# A Minibinder on the Strand Face of CysO

The target is the sulfur carrier protein CysO from Blastopirellula, in a sequence that may be one domain of it.

Target sequence: MLAIEVTSHLRRLVTLPESIEVNAATVAAALDQLEQLAPRIDSYLRHEDGSLRQHVNLFLDEQFVRDRKTLSDSTDGVSRLFIMQALSGG

Starting binder sequence: DKEIVDFIKSYTKKEMRFLKRPVRKNLTKEQWERIKNMSKEDLLEFLRLKKEGASNEELQEKFGLKSPREVEKASVAIVVVYASILTGFPLNNQ

This is the structural model for those sequences.
């Protein structure tokens, strides 16, 4: 299970469970699962083509996600996906 | 610039603690020191340009960074440093 944490800015935009855990093998799959739990959150995170928005940063534990275009990074051995909106807009 | 300042000030201490770790782990000591020594005005200018849609390539050139990947890491570090300046959150643990 992968724990998902989001910054307070995003929690103000959508209704989210207090605790968020998903079963996903890649970052893209994790965000797909997150959308099912919190409809419309993905529009704040990804462009229509699935790539990550410029002002959004993702971390697998303490590592920056490397593939911002397809989000193919593996979640194997990862405890937490941290989702940050660095600036408004974008 | 008030919109940027207000957004950055709203980061919680918990969020700041989380962000310090990937920043420290993913930047060299030299890169981190360079960003910590940026003026408040340069930090804001970086963030303003990024909010206005400047590309990583444009930011790389203007701020003398080595690659677009370094701009991505620098962006997060700049948020952390600017937030520290605005809120008094300490960056030094030693």
């Amino acid at each position: 299970m992968l724990a998902i944490e989001v910054t307070s800015h995003l929690r103000r935009l959508v209704t989210l469970p207090e605790s968020i855990e998903v079963n996903a093998a890649t970052v893209a799959a994790a965000l797909d699962q997150l959308e099912q739990l919190a409809p419309r959150i993905d529009s704040y995170l990804r462009h229509e083509d699935g790539s990550l928005r410029q002002h959004v940063n993702l971390f697998l534990d303490e590592q920056f996600v490397r593939d911002r275009k397809t989000l193919s990074d593996s979640t194997d051995g990862v405890s937490r996906l941290f989702i940050m909106q660095a600036l408004s807009g974008g | 610039d008030k919109e940027i300042v207000d957004f950055i000030k709203s980061y919680t201490k918990k969020e700041m603690r989380f962000l310090k770790r990937p920043v420290r782990k993913n930047l060299t000591k030299e890169q981190w020191e360079r960003i910590k020594n940026m003026s408040k005005e340069d930090l804001l200018e970086f963030l303003r340009l990024k909010k206005e849609g400047a590309s990583n390539e444009e930011l790389q050139e203007k701020f003398g960074l080595k690659s677009p990947r370094e701009v991505e890491k620098a962006s997060v570090a700049i948020v952390v440093v600017y937030a520290s300046i605005l809120t008094g959150f300490p960056l030094n643990n030693q």

Every structure and every binding effect described here is a computational prediction, not a laboratory measurement.

## Helix 1 beside H9 and the 85–88 stretch

Trial 1 makes one edit to the starting design, the first parent: F to H at position 7, in helix 1 of the binder. F7 packs on the target's H9, Q85, A86, L87 and S88, and its backbone hydrogen-bonds to H9. The edit outperforms the parent in silico and is carried forward. H7 still packs on H9, Q85, L87 and S88, while its side chain now hydrogen-bonds to the backbone of Q85 and A86. A plausible reason is that histidine stays aromatic but adds polar atoms, which phenylalanine lacks.

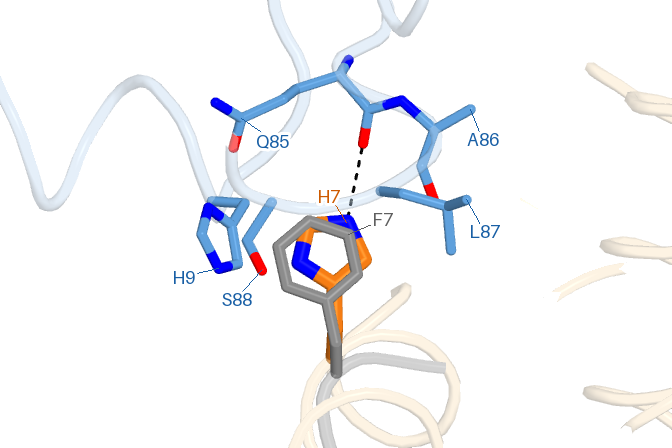
F to H at position 7, with the old side chain in gray, the new one in orange and the target's H9, Q85, A86, L87 and S88 in blue. Each close-up shows one of several predicted models, with close polar atoms joined by dashes; only those that persist from model to model count as bonds in the text.

Trial 2 pairs H to Y at position 7 with K to L at position 73. In the parent, H7 has the contacts just described, and K73, in helix 6, packs on the target's F64. Together the edits underperform in silico, so the parent stays. Y7 keeps a side-chain hydrogen bond to the backbone of Q85 and adds one to the Q85 side chain, but loses the one to A86; L73 still packs on F64. Elsewhere, the binder's Y11 and V79 lose packing on T7 and M84. The bulkier tyrosine may disturb its neighbors, though the pair cannot be separated.

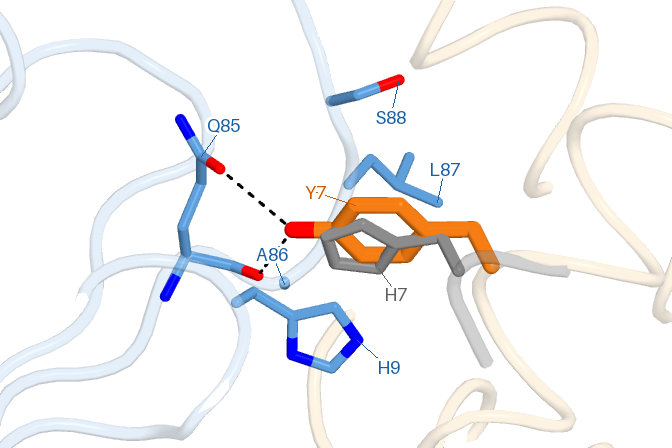
H to Y at position 7, near the target's H9, Q85, A86, L87 and S88.

## Helices 2 and 4 across the face

Trial 3 combines K to R at position 14 with F to L at position 18, both in helix 2. K14 has no steady contact with the target, and F18 packs on the target's F82. Predicted affinity is about level with the parent, and the edits are not kept. R14 forms a salt bridge with the target's E5 but sits near the like-charged R80, while L18 still packs on F82. These gains and costs may roughly cancel.

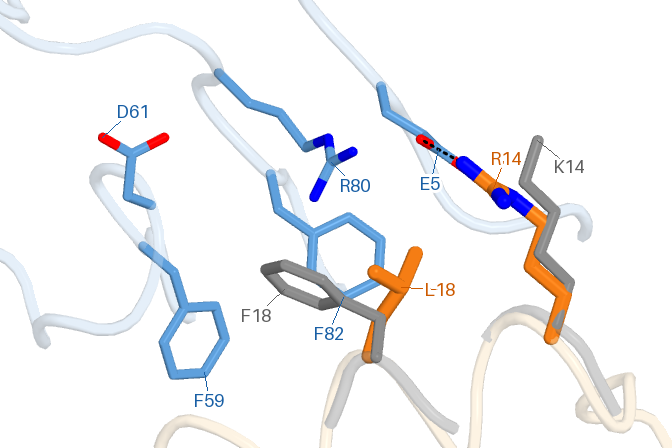
K to R at position 14 and F to L at position 18, near the target's E5, F59, D61, R80 and F82.

Trial 4 moves to helix 4, with L to I at position 47. The parent's L47 packs on the target's L87. The predicted effect is negative, and the parent is retained. I47 only grazes L87, and nearby K51 loses its hydrogen bond to the S88 side chain. Isoleucine is as greasy as leucine but branches closer to the backbone, so shape, rather than polarity, is the likelier cause.

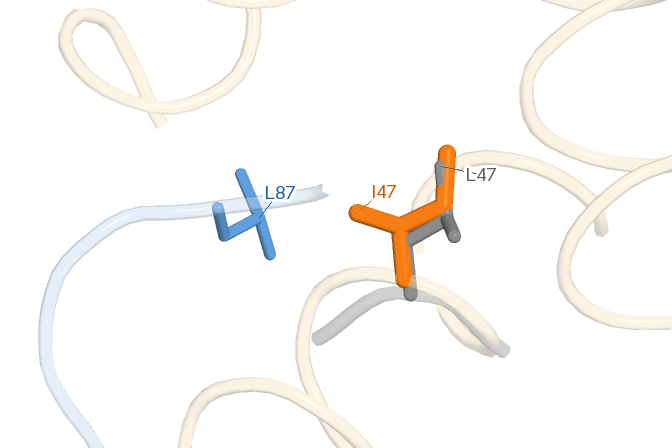
L to I at position 47, beside the target's L87.

Trial 5 tests N to K at position 26, in helix 2. N26 uses its side chain to hydrogen-bond to the backbone of the target's E62 and also packs on F64. This edit is predicted to be severely damaging and is dropped. The model no longer places the binder reliably, so there are no new contacts to read. Lysine is longer and charged, and probably cannot stand in for the compact amide.

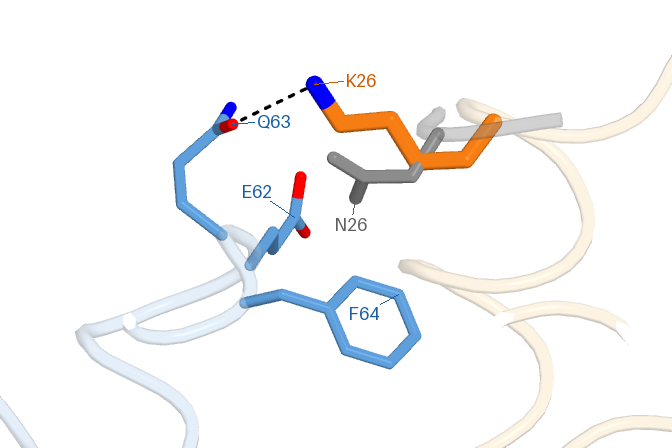
N to K at position 26, near the target's E62, Q63 and F64.

Trial 6 changes H to L at position 7 and F to Y at position 18. H7 packs on H9, Q85, L87 and S88 and bonds to the backbone of Q85 and A86; F18 packs on F82. The pair underperforms the parent in silico by a wide margin and is set aside. Its predicted placement is too uncertain for contacts to be assigned. Leucine cannot make histidine's side-chain hydrogen bonds, which may contribute, but the share owed to Y18 is unknown.

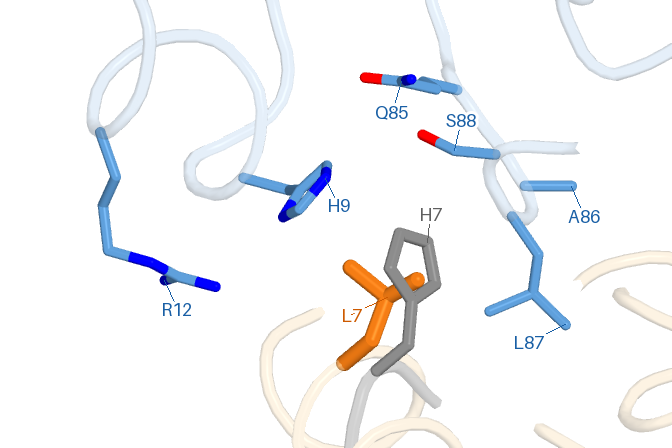
H to L at position 7, near the target's H9, R12, Q85, A86, L87 and S88.

Trial 7 puts two positive charges into helix 2: E to K at position 15 and F to R at position 18. E15 packs on the target's T7 and hydrogen-bonds to the backbone of S8, while F18 packs on F82. Predicted affinity is far lower, and the parent stands. Again the model settles on no dependable arrangement. Trading an aromatic ring for a charge beside F82 is a likely cost, but E15K could be equally responsible.

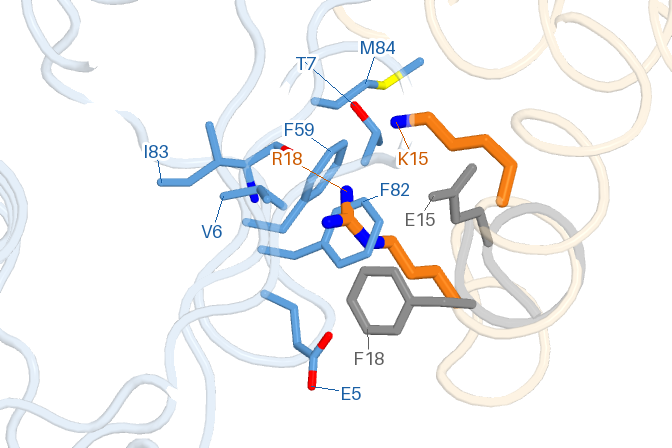
E to K at position 15 and F to R at position 18, laid onto the earlier design's pose near the target's E5, V6, T7, F59, F82, I83 and M84.

## Helix 5 and the E62 corner

Trial 8 replaces Q with M at position 60, in helix 5, where Q60 has no steady contact with the target. The edit is predicted to be advantageous and joins the parent. M60 does not touch the target steadily either, so the contacts leave the gain unexplained.

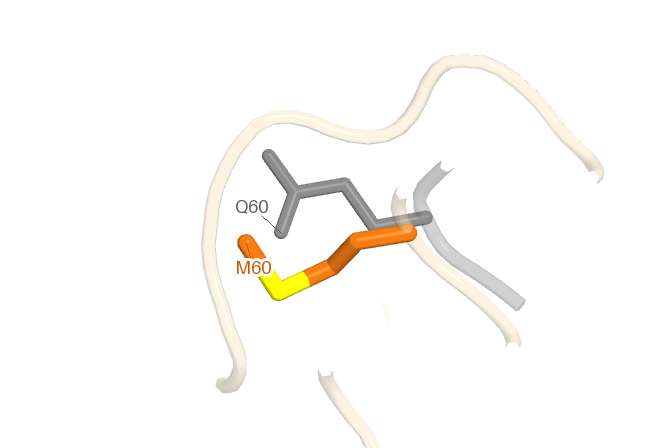
Q to M at position 60, where no target residue is close enough to be drawn.

Trial 9 edits R to K at position 21, in helix 2. R21 packs on the target's E62 and forms a salt bridge with it. The change is tolerated in the prediction, with no clear difference from the parent, and is not carried forward. K21 still packs on E62, though the salt bridge is no longer seen. Retaining a positive charge near the acidic residue may be enough.

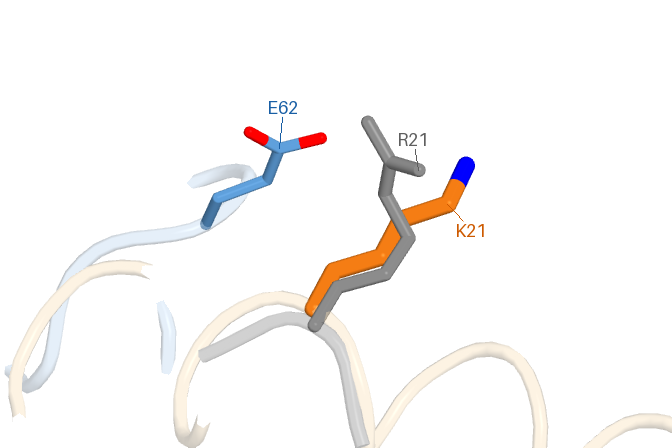
R to K at position 21, beside the target's E62.

Trial 10 alters the neighboring position, with P to A at position 22. P22 packs on the target's F59 and E62. The predicted effect is positive, and A22 enters the parent. It touches the same two residues, while K14 gains a salt bridge with E18 and F18 begins to pack on E62. Some packing by H7, Y11 and L19 is lost. The smaller alanine may let helix 2 settle differently.

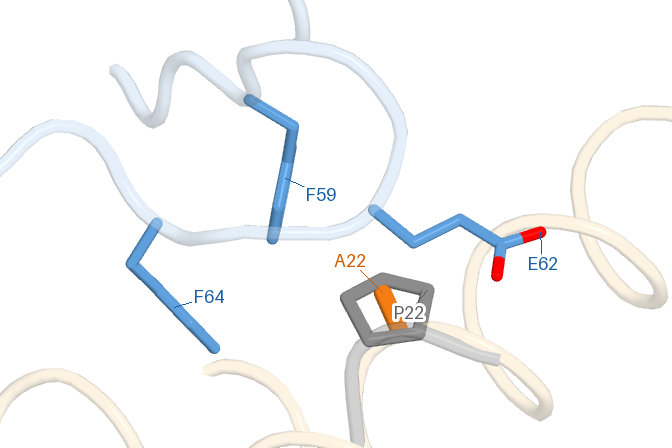
P to A at position 22, near the target's F59, E62 and F64.

## From the S88 end to the F64–R68 loop

Trial 11 joins K to S at position 51, in helix 4, with E to A at position 72, in helix 6. K51 hydrogen-bonds to the side chain and backbone of the target's S88; E72 packs on F64 and forms a salt bridge with R68. The pair is predicted to be strongly damaging, and neither edit is kept. S51 packs on L87 and shares a backbone-to-backbone hydrogen bond with G89, while A72 merely brushes N57 and F64. Two longer, charged side chains are gone, a likely loss that cannot be divided between them.

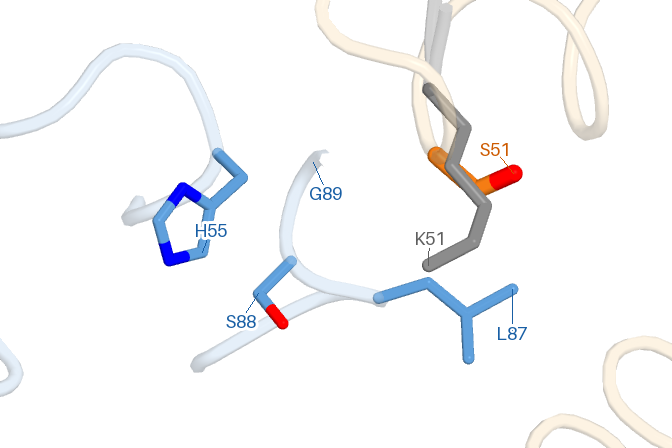
K to S at position 51, near the target's H55, L87, S88 and G89.

Trial 12 makes the edit N to D at position 56, in helix 5. N56 has no steady target contact in the parent. Predicted affinity is essentially unchanged, and the parent remains. D56 makes no steady contact either, which fits the flat result.

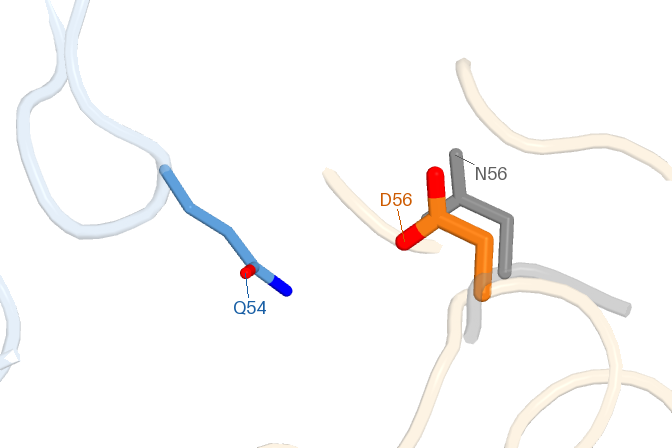
N to D at position 56, near the target's Q54.

Trial 13 returns to helix 1, with H to T at position 7. H7 now packs on H9, L87 and S88, with side-chain hydrogen bonds to the backbone of Q85 and A86 and a backbone hydrogen bond to H9. Threonine underperforms in silico, so histidine stays. T7 packs only on H9 and A86, and all those hydrogen bonds disappear. Its small, non-aromatic side chain probably covers too little.

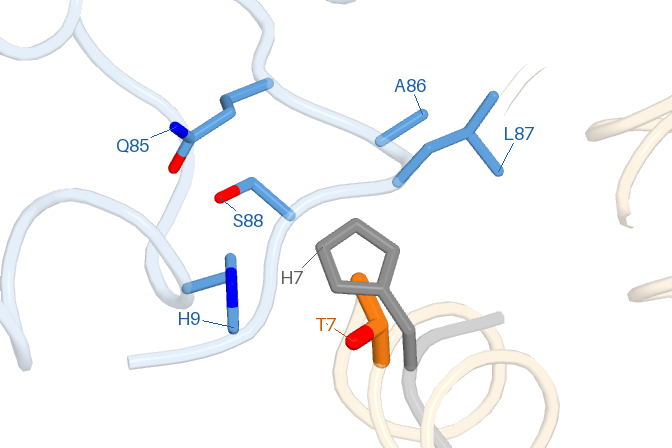
H to T at position 7, near the target's H9, Q85, A86, L87 and S88.

Trial 14 changes two helix 6 positions: R to I at position 69 and K to D at position 73. R69 hydrogen-bonds to the backbone of the target's F64 and V65 and packs on R66, despite the like charge; K73 packs on F64. The predicted effect of the pair is negative, and the parent is unchanged. I69 hardly meets R66, while D73 packs on F64 and gains a salt bridge with R66. That new charge pairing evidently does not offset the other changes, but which edit does the harm is unresolved.

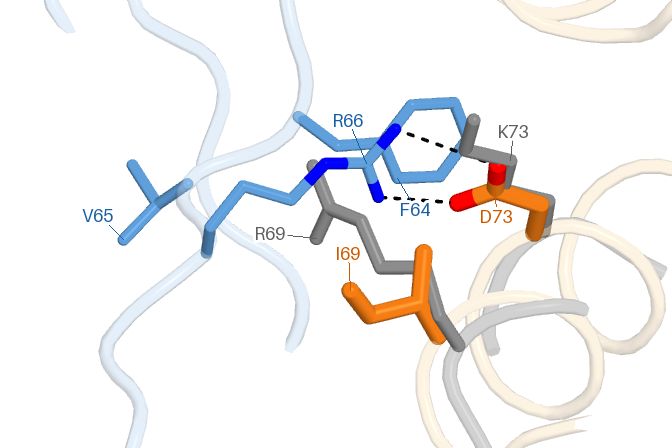
R to I at position 69 and K to D at position 73, near the target's F64, V65 and R66.

## Helix 4 over L87, then helices 6 and 2

Trial 15 combines N to K at position 37, in helix 3, with K to M at position 50, in helix 4. N37 has no steady target contact, and K50 packs on L87. The pair outperforms the parent in silico, and both edits are carried forward. M50 packs on Q54, H55 and L87, whereas K37 still has no steady contact. Methionine's uncharged, flexible side chain may suit L87 better, but K37 could share the credit.

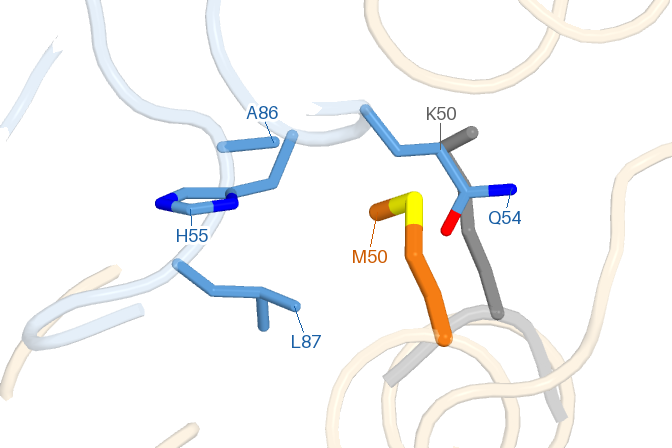
K to M at position 50, near the target's Q54, H55, A86 and L87.

Trial 16 tests R to L at position 69 alone. R69 hydrogen-bonds to the backbone of V65 and packs on R66. The edit is predicted to be tolerated, at about the parent's level, and is not adopted. L69 only skims V65, and salt bridges from K14 to E18 and from E15 to R11 vanish. The binder's I4 gains packing on L87 and H7 on A86, which may compensate.

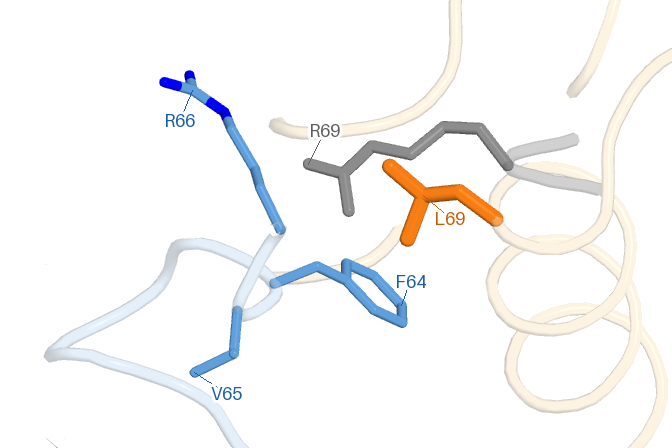
R to L at position 69, near the target's F64, V65 and R66.

Trial 17 isolates F to L at position 18. In this parent F18 packs on the target's F59, D61, E62, R80 and F82, a much wider contact than in trial 3. Predicted affinity is now lower, and phenylalanine remains. L18 reaches only R80 and F82, and K25 loses its salt bridge with E62. The smaller, non-aromatic side chain probably cannot cover the same area.

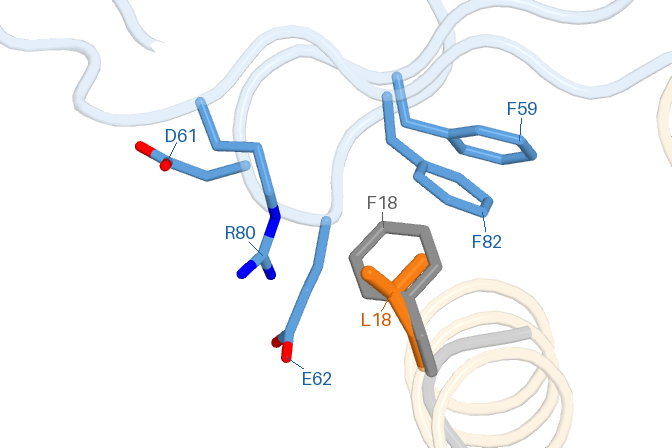
F to L at position 18, near the target's F59, D61, E62, R80 and F82.

Trial 18 repeats F to L at position 18 and adds E to L at position 72. F18 has the same broad contact, and E72 packs on F64 and R68 while forming a salt bridge with R68. The combination underperforms by a wide margin in the prediction and is rejected. L18 packs only on F82; L72 still packs on F64 and R68 but cannot form the salt bridge. Since the drop is larger than for F18L alone, losing E72's charge probably adds to the damage.

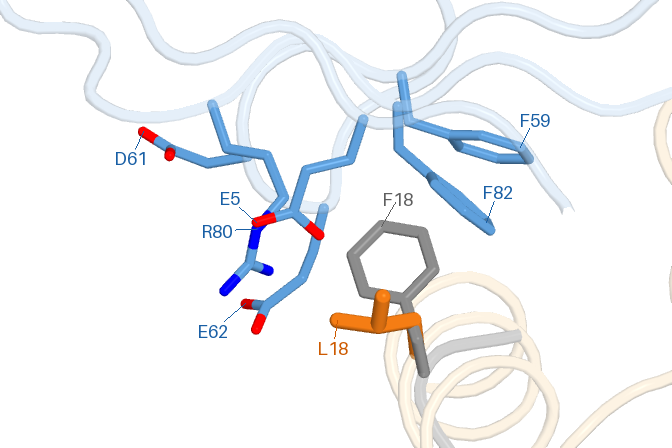
F to L at position 18, near the target's E5, F59, D61, E62, R80 and F82.

Trial 19 places D for S at position 75, in helix 6. S75 barely reaches the target's N57. The edit is predicted to be highly damaging, and the parent is kept. D75 actually gains hydrogen bonds to H55 and N57, while E3 loses its bond to S88 and E15 its salt bridge with R11. Those two losses also accompany the tolerated R69L, so the contacts do not explain the fall.

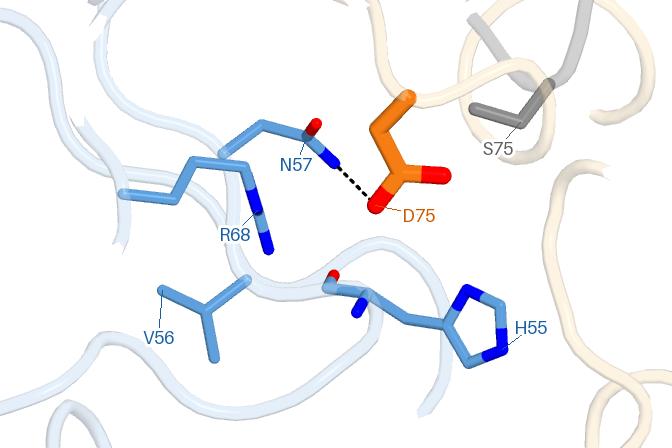
S to D at position 75, with the old binder laid onto the new pose near the target's H55, V56, N57 and R68.

The overall best is therefore the design from trial 15, carrying F7H, P22A, N37K, K50M and Q60M. It is predicted to bind far better than the starting design.

Final binder sequence: DKEIVDHIKSYTKKEMRFLKRAVRKNLTKEQWERIKKMSKEDLLEFLRLMKEGASNEELMEKFGLKSPREVEKASVAIVVVYASILTGFPLNNQ

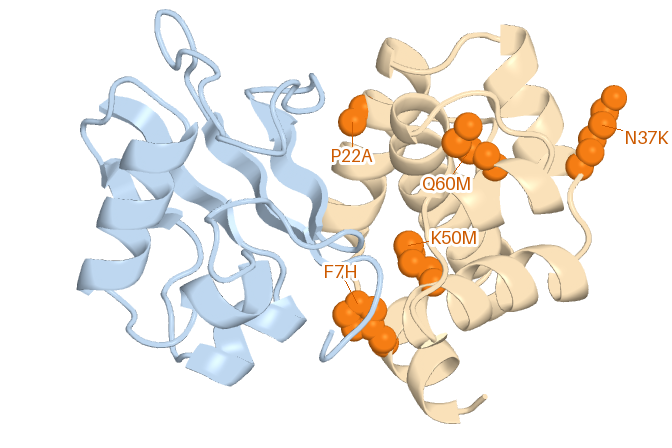
The whole final complex, with the target in pale blue, the binder in pale orange and the side chains that differ from the start as orange spheres.

## What this target wants from a binder

The predictions favor an aromatic side chain that can also hydrogen-bond at position 7, against H9 and the 85–88 stretch. Histidine does better than phenylalanine or threonine; tyrosine and leucine also fare poorly, but only in pairs.

Position 18 favors phenylalanine once it spans F59, E62 and F82. Leucine is tolerated alongside K14R in the earlier parent, but not in the later one. Nearby, a compact amide at 26 suits the E62 backbone, alanine at 22 is preferred to proline, and either positive residue serves at 21.

Over L87, the predictions favor leucine at 47, and methionine at 50 is promising though tested only with N37K. At position 72, a negative charge facing R68 looks worth keeping, although the evidence comes from paired edits. Position 69 is more forgiving, since leucine is tolerated there.

The predictions advise against lysine at 26 and aspartate at 75. They also caution against counting hydrogen bonds alone: D75 gains two and still fares far worse, while M60 helps without touching the target.